The target is an SRPBCC domain-containing protein from Bacteroidota.

Target sequence: MEKFQITINASREKVWDILWDEDTYPVWTAPFSESSQVETDQWKEGSKVLFIDGDSGEGMVSTIAKNIPGEFMSFRHIGIYKNGVEDTESAQAREWSGEENYTLKTVNGKTELVVEMDIDEQHKSMFEDLWPKALRTVKELAEEK

Starting minibinder sequence: SRREKIRELVREARSMNLSELKEFFKRLKRNMSDEDLAEILVELVKTYDDFMYRMKVRWLFYKFFDDDPEILDEFRRRVR

Predicted starting complex, target first:
């Protein structure tokens, strides 16, 4: 499990809103996909979540493993989504499987955001480049508004 | 034809791992116009049936051309 972190001069509640709001989510996730969307019926434990690239309509099938607002969000990625079809069985789907965890703590009046993600070795250098860029955008959005 | 050459390059890249793709893109950058390179990358992205691999190809392209806004804009127009 790989770890990425950033310190943000804003409240945990503000950072939490920036992370999951439908208007700011595609902005900070732009390094991964320029048209990122998240789709779920409910933001609660056990609910299915689709993380979708809006241009291709492809993405990840996940479940919410934990949701403690302002503190902790955990997704369990279980497969891929393509052309309206969920694939949780193939070797390709397994490549994406794993946990993605967001921990927010107040430290010295600021938010420490820690992201931990299960990453297949072949993708490690890519995510080591992309996550710092995404987290910098979260910081910028949270500190400006 | 130009289109046939692009298809040949895409087929060549199809079996490459990330390290091989990195060297392949470096070679292409030295030897062809930005417009032709952007078209090859668009076709490569469209050929893969794996959105993770599409993300990797896109990431690698932006990594090598992060200081060239003209080719990045051309790529964005073609991929959309």
């Amino acid at each position: 499990m790989e770890k990425f972190q950033i310190t943000i001069n804003a409240s945990r509640e503000k950072v939490w809103d920036i992370l999951w709001d439908e208007d700011t989510y595609p902005v900070w996730t732009a390094p991964f996909s320029e048209s990122s969307q998240v789709e779920t019926d409910q933001w609660k434990e056990g609910s299915k979540v689709l993380f979708i690239d809006g241009d291709s309509g492809e993405g990840m099938v996940s479940t919410i493993a934990k949701n403690i607002p302002g503190e902790f969000m955990s997704f369990r990625h279980i497969g891929i989504y393509k052309n309206g079809v969920e694939d949780t069985e193939s070797a390709q789907a397994r490549e994406w499987s794993g946990e993605e965890n967001y921990t927010l703590k107040t430290v010295n009046g600021k938010t420490e955001l820690v992201v931990e993600m299960d990453i297949d070795e072949q993708h490690k250098s890519m995510f080591e480049d992309l996550w710092p860029k995404a987290l910098r955008t979260v910081k910028e959005l949270a500190e400006e508004k | 034809s130009r289109r046939e050459k692009i298809r040949e390059l895409v087929r060549e890249a199809r079996s490459m791992n990330l390290s091989e793709l990195k060297e392949f893109f470096k070679r292409l950058k030295r030897n062809m116009s930005d417009e032709d390179l952007a078209e090859i990358l668009v076709e490569l992205v469209k050929t893969y049936d794996d959105f993770m691999y599409r993300m990797k190809v896109r990431w690698l392209f932006y990594k090598f051309f992060d200081d060239d806004p003209e080719i990045l804009d051309e790529f964005r127009r073609r991929v959309r």

All structures and binding effects here are computed estimates, and only experiments could confirm them.

Q: What happens when the binder takes glutamate in place of Asp49, isoleucine in place of Lys56 and tyrosine in place of Trp59?

A: Computed binding stays about level, so the starting design remains the running best. Position 49 lies in a loop and the other two in the fourth helix. Neither design docks convincingly, leaving no reliable contacts to compare.

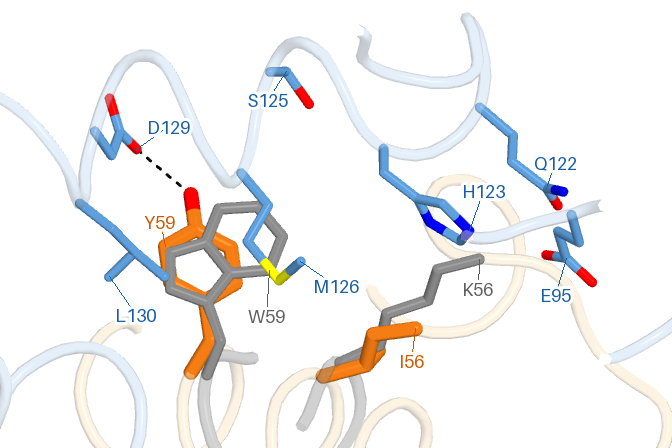
Tyrosine at binder position 59 and isoleucine at 56 with target Gln122, His123, Met126 and Asp129; in close-ups, old side chains are gray, new ones orange and target residues blue. Each close-up shows one of several predicted models, with close polar atoms joined by dashes; the discussion ignores those that don't recur across predictions.

Q: What about glutamine in place of Met55 and proline in place of Tyr62, both in the fourth helix?

A: The pair scores below the running best. Proline tends to disrupt helices and may do so here, but the docking remains too uncertain to tell.

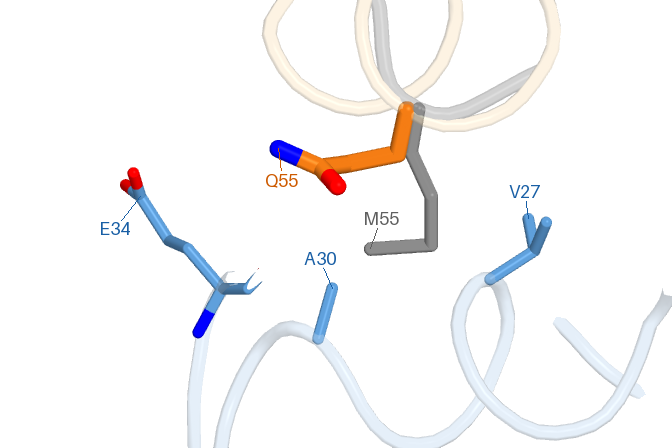
Glutamine at binder position 55 with target Val27, Ala30 and Glu34, the old binder laid onto the new pose.

Q: How does glutamine in place of Met52 fare on its own?

A: It is expected to hurt binding. A greasy side chain on the fourth helix becomes polar, perhaps removing a useful nonpolar surface, though neither design has a dependable placement that could show this.

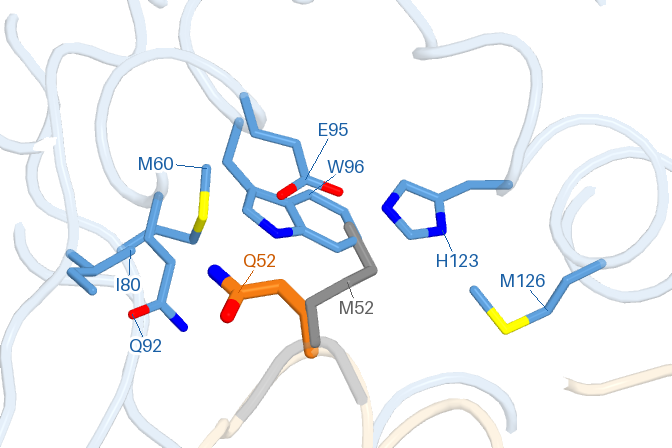
Glutamine at binder position 52 with target Met60, Trp96, His123 and Met126.

Q: Suppose the binder has isoleucine in place of Met52, with tyrosine in place of Asp49 and glutamine in place of Asp50?

A: Computed binding goes down. Position 52 stays nonpolar but becomes branched, and the preceding loop loses two negative charges. The docking is still unresolved, so contacts offer no explanation.

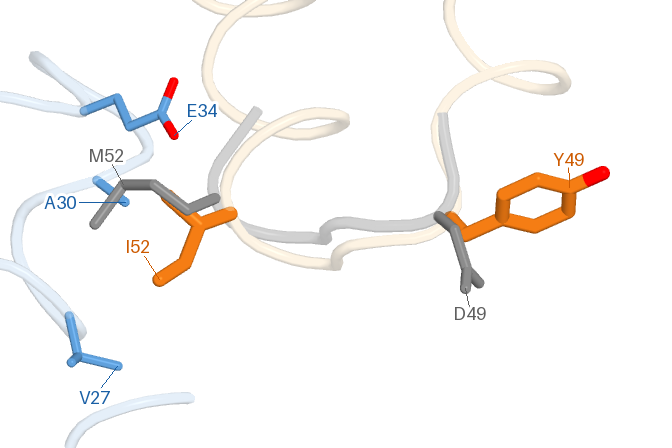
Isoleucine at binder position 52 and tyrosine at 49 with target Val27, Ala30 and Glu34, the old binder laid onto the new pose.

Q: And glutamine in place of Met52 again, now with serine in place of Trp59?

A: This variant comes out behind in the prediction, again without a trustworthy placement. The glutamine was already unfavorable alone, so the cost of shrinking the tryptophan is unclear.

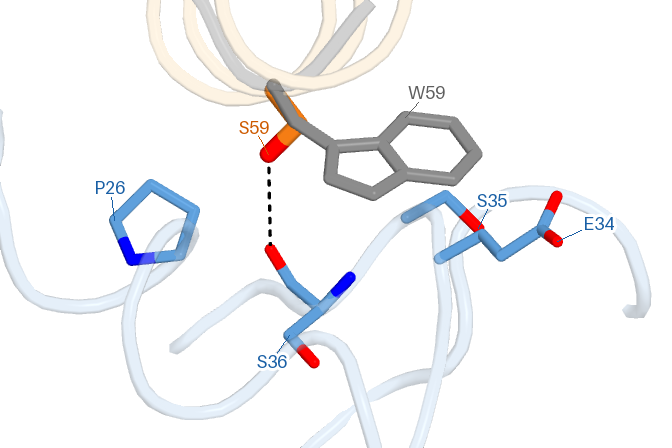
Serine at binder position 59 with target Pro26, Glu34, Ser35 and Ser36, the old binder laid onto the new pose.

Q: What follows from tyrosine in place of Arg58, leucine in place of Tyr62, serine in place of Lys63 and methionine in place of Arg76?

A: Together they are predicted to diminish binding. The binder's fourth and fifth helices give up three positive charges, which could matter beside acidic target residues, but no reliable complex emerges to test the idea.

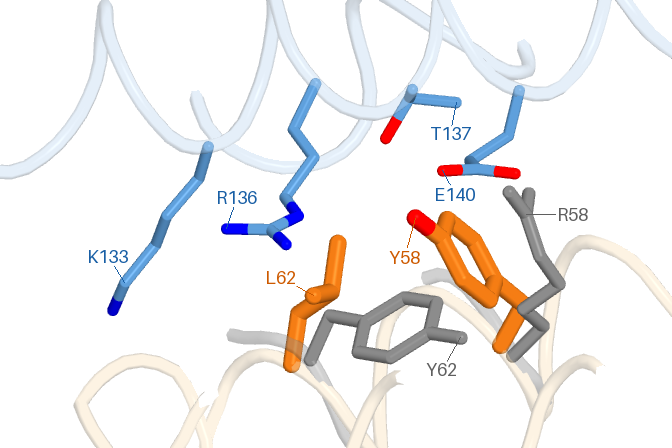
Tyrosine at binder position 58 and leucine at 62 with target Lys133, Arg136, Thr137 and Glu140, the old binder laid onto the new pose.

Q: What if the fourth helix carries arginine in place of Phe51, glutamate in place of both Met52 and Lys56, and lysine in place of Tyr62?

A: The design scores below the running best. Three largely nonpolar side chains become charged, and charges are costly to bury. That is only a possible reason, since the binder's position remains uncertain.

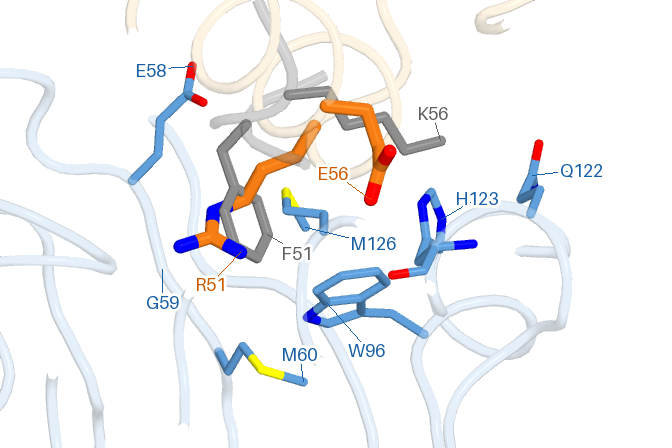
Arginine at binder position 51 and glutamate at 56 with target Glu58, Met60, Trp96 and His123.

Q: How does the binder respond to serine in place of Leu18, leucine in place of Phe51 and isoleucine in place of Val79?

A: Computed binding goes up, and this becomes the running best. The binder now docks with confidence. Leu51, on its fourth helix, rests against target Asp53 and Trp96. Ile79, on the fifth, only grazes target Asp55, and Ser18, on the second, has no consistent partner. Leucine may fit its spot more easily than the bulkier ring, but this step cannot separate the three substitutions.

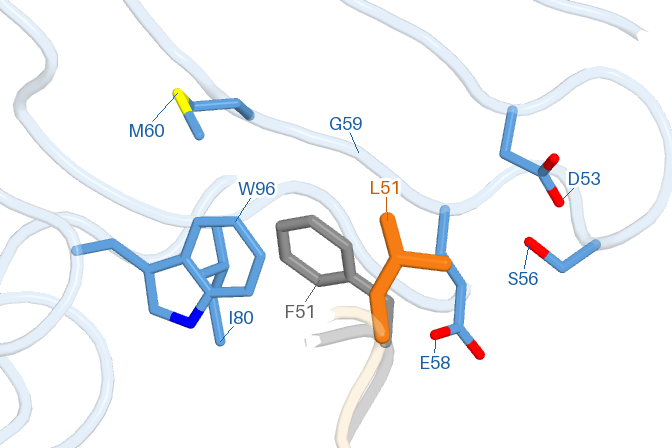
Leucine at binder position 51 with target Asp53, Glu58, Met60 and Trp96.

Q: From there, what comes of histidine in place of Asp50, lysine in place of Tyr53, tyrosine in place of Trp59 and leucine in place of Tyr62?

A: The variant falls far behind in the prediction, and its docking becomes unreliable. In the running best, binder Trp59 lies across target Ser125, Met126, Asp129 and Leu130 and hydrogen-bonds to Asp129. Binder Tyr53 hydrogen-bonds to target Gln122 and leans on His123, while binder Tyr62 hydrogen-bonds to target Glu34. Binder Asp50 makes only glancing contact. Replacing three aromatics that supply both surface and hydrogen bonds plausibly removes too much at once.

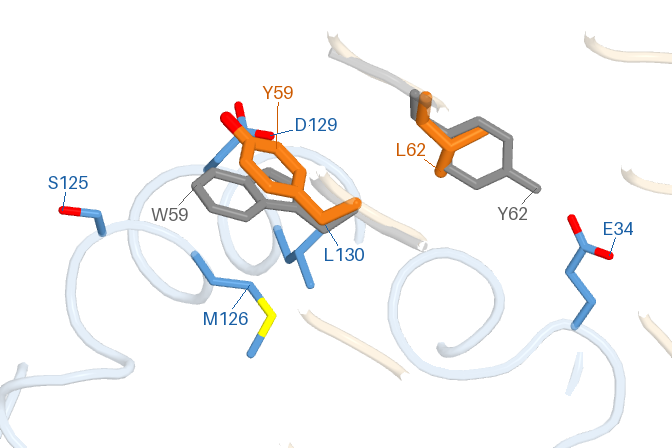
Tyrosine at binder position 59 and leucine at 62 with target Glu34, Met126, Asp129 and Leu130, the variant laid onto the earlier design's pose.

Q: What about serine in place of Met52 and asparagine in place of Arg54?

A: Predicted binding drops sharply, and the binder no longer has a credible placement. Its Met52 had nestled among target Trp96, His123 and Phe127, and its Arg54 had formed a salt bridge with target Glu58. Serine is too small and polar to fill that aromatic patch, and asparagine has no charge, so either could contribute. Every variant tried without Met52 has scored lower, which suggests methionine suits this spot.

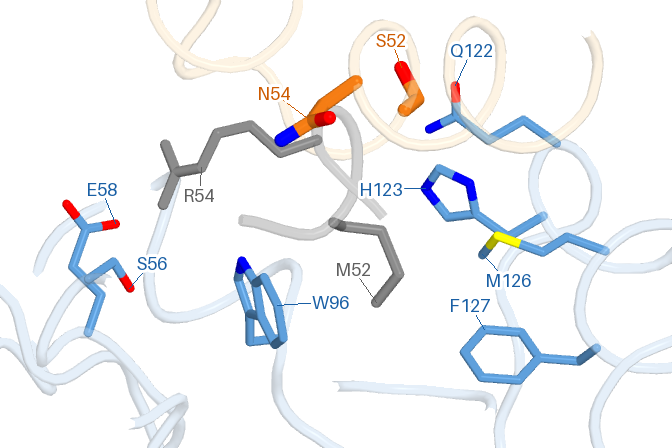
Serine at binder position 52 and asparagine at 54 with target Glu58, Trp96, His123 and Phe127, the variant laid onto the earlier design's pose.

Q: What does methionine in place of Lys56 do alone?

A: It is predicted to boost binding greatly and gives a new running best. The lysine had hydrogen-bonded to the backbone of target Gln122; methionine instead lies against target His123 and Met126. It probably suits these neighbors because it keeps lysine's reach and flexibility without a charge to bury.

Other contacts shift too. Binder Asn17 now meets target Gln122, and binder Ser18 hydrogen-bonds to that residue's backbone. Binder Tyr53 loses its hydrogen bond to Gln122, and binder Leu51 leaves target Asp53.

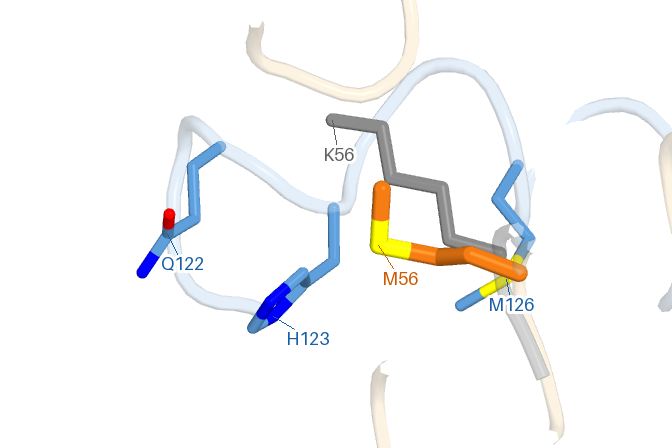
Methionine at binder position 56 with target Gln122, His123 and Met126.

Q: What is the effect of methionine in place of Lys22, in the second helix, with glycine in place of Asp50, in the loop?

A: The pair is expected to help binding and is carried forward. The direct contacts hardly explain why: position 22 loses a hydrogen bond to target Ser125 and finds no regular partner, while position 50 brushes target Glu58 both before and after. Binder Arg54 does gain a salt bridge with target Asp53. Removing a negative charge near these acidic residues may ease repulsion, but neither substitution is tested alone.

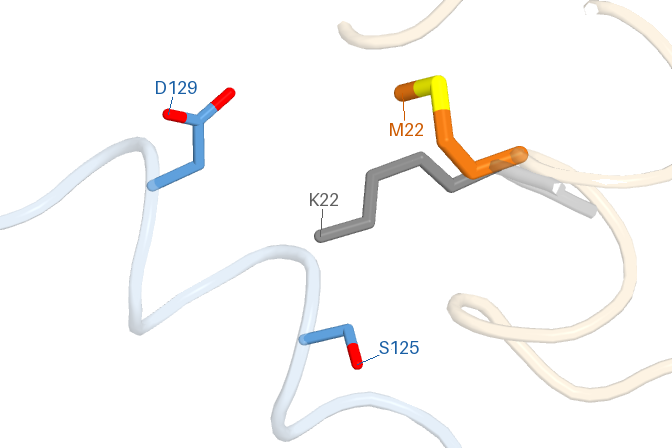
Methionine at binder position 22 with target Ser125 and Asp129.

Q: Consider glycine in place of Ser15, lysine in place of both Asn17 and Ser19, and aspartate in place of Glu39. How do they fare?

A: This design comes out ahead in the prediction and becomes the running best. Binder Lys17, in the loop before the second helix, keeps asparagine's contact with target Gln122, adds His123 and forms salt bridges with Glu95 and Asp120. Position 19, which only skimmed target Ser125, now lies against Gln122 with a backbone-to-backbone hydrogen bond.

Binder Ser18 trades two backbone-directed hydrogen bonds for bonds to target His123, and binder Asp49 exchanges an unfavorable approach to target Glu58 for contact with Ser56. Positions 15 and 39 have no lasting target contact. The lysines are therefore the likeliest contributors, although all four substitutions arrive together.

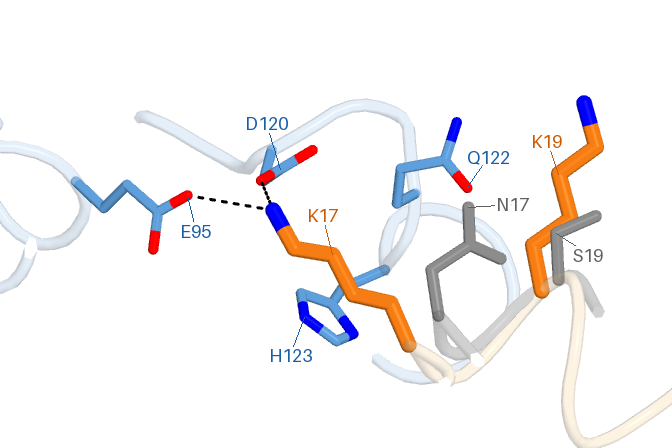
Lysines at binder positions 17 and 19 with target Glu95, Asp120, Gln122 and His123, the old binder laid onto the new pose.

Q: What happens with asparagine in place of Arg58, in the fourth helix?

A: Computed binding is essentially unchanged, and the running best keeps its arginine. A salt bridge with target Glu34 gives way to a hydrogen bond with the backbone of target Pro31, while binder Leu51 picks up contact with target Trp96. The gains may offset the loss, so this salt bridge appears replaceable.

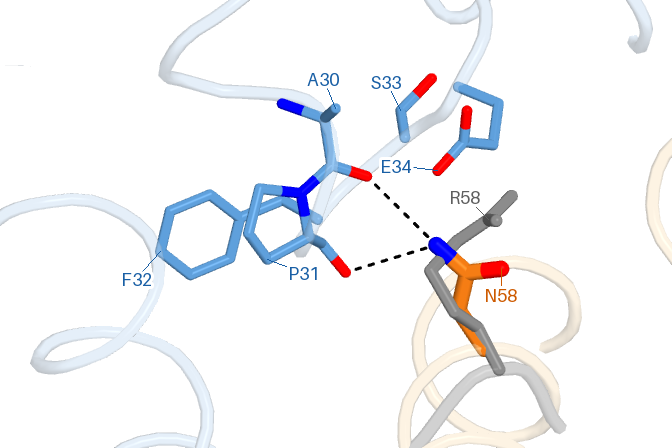
Asparagine at binder position 58 with target Pro31, Phe32 and Glu34.

Q: And valine in place of Met56 with proline in place of Tyr62?

A: The variant scores far below the running best, and confidence in its docking is lost. Binder Met56 had touched target Met126, and binder Tyr62 had covered target Pro31, Leu130 and Lys133. Valine has less reach, while proline removes the aromatic ring and may kink the main binding helix. Both proline-bearing variants fare worse in the prediction, but each carries a second substitution.

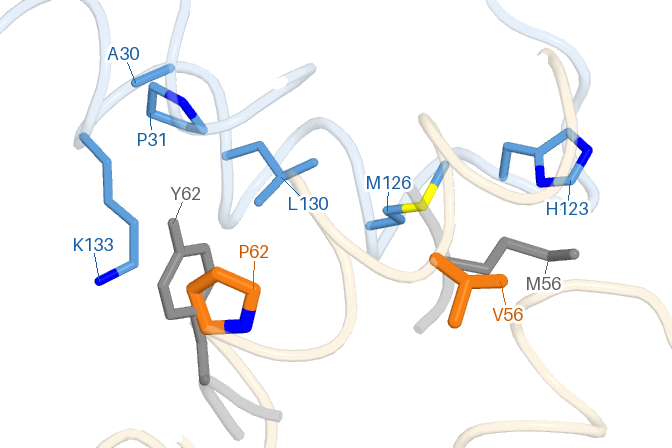
Proline at binder position 62 and valine at 56 with target Pro31, Met126, Leu130 and Lys133, the variant laid onto the earlier design's pose.

Q: What comes of alanine in place of Lys17, glutamate in place of Lys19 and phenylalanine in place of Leu51?

A: The combination is expected to hurt binding. Binder Ala17 still touches target Gln122 but loses His123 and both salt bridges. Binder Glu19 gives up Gln122 and merely skims target Ser125, and binder Ser18 loses its hydrogen bonds to His123. Binder Phe51 keeps leucine's contacts with target Glu58 and Gly59 and adds Met60, so the changes at 17 and 19 seem the more probable cause.

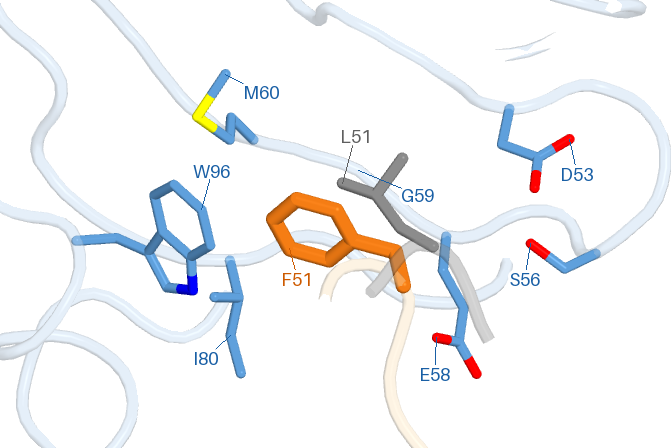
Phenylalanine at binder position 51 with target Glu58, Gly59 and Met60.

The best design overall comes from the step that introduced Lys17 and Lys19. It docks confidently and is predicted to bind far better than the start. It carries Gly15, Lys17, Ser18, Lys19, Met22, Asp39, Gly50, Leu51, Met56 and Ile79.

Final sequence: SRREKIRELVREARGMKSKELMEFFKRLKRNMSDEDLADILVELVKTYDGLMYRMMVRWLFYKFFDDDPEILDEFRRRIR

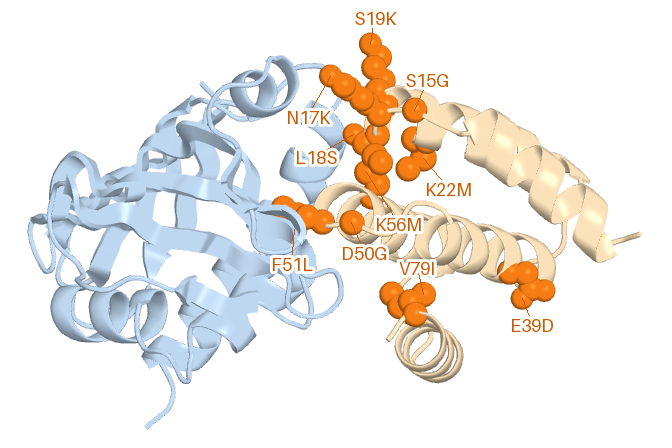
The whole final complex, with the target pale blue, the binder pale orange and side chains that differ from the start as orange spheres.

Against this target, the predictions favor a fourth helix with a largely nonpolar face. Flexible methionines at binder positions 52, 55 and 56 cover target Phe32, Trp96, His123, Met126, Phe127 and Leu130, with Met56 the clearest single gain. Large aromatics at 59 and 62 extend that face toward target Asp129, Pro31 and Lys133, and leucine at 51 sits beside target Glu58 and Gly59.

Around this core, they favor positive charges facing the target's acids: binder Lys17 with Glu95 and Asp120, Arg54 with Asp55, Lys63 with Asp129, and Arg76 with Glu34. Position 58 accepts arginine or asparagine. Binder Ser18 and Lys19 add hydrogen bonds at target Gln122 and His123.

The predictions disfavor polar residues at 52 and, on the evidence of combined substitutions, proline at 62, replacing the aromatics together, and removing the positive charges at 17 and 19.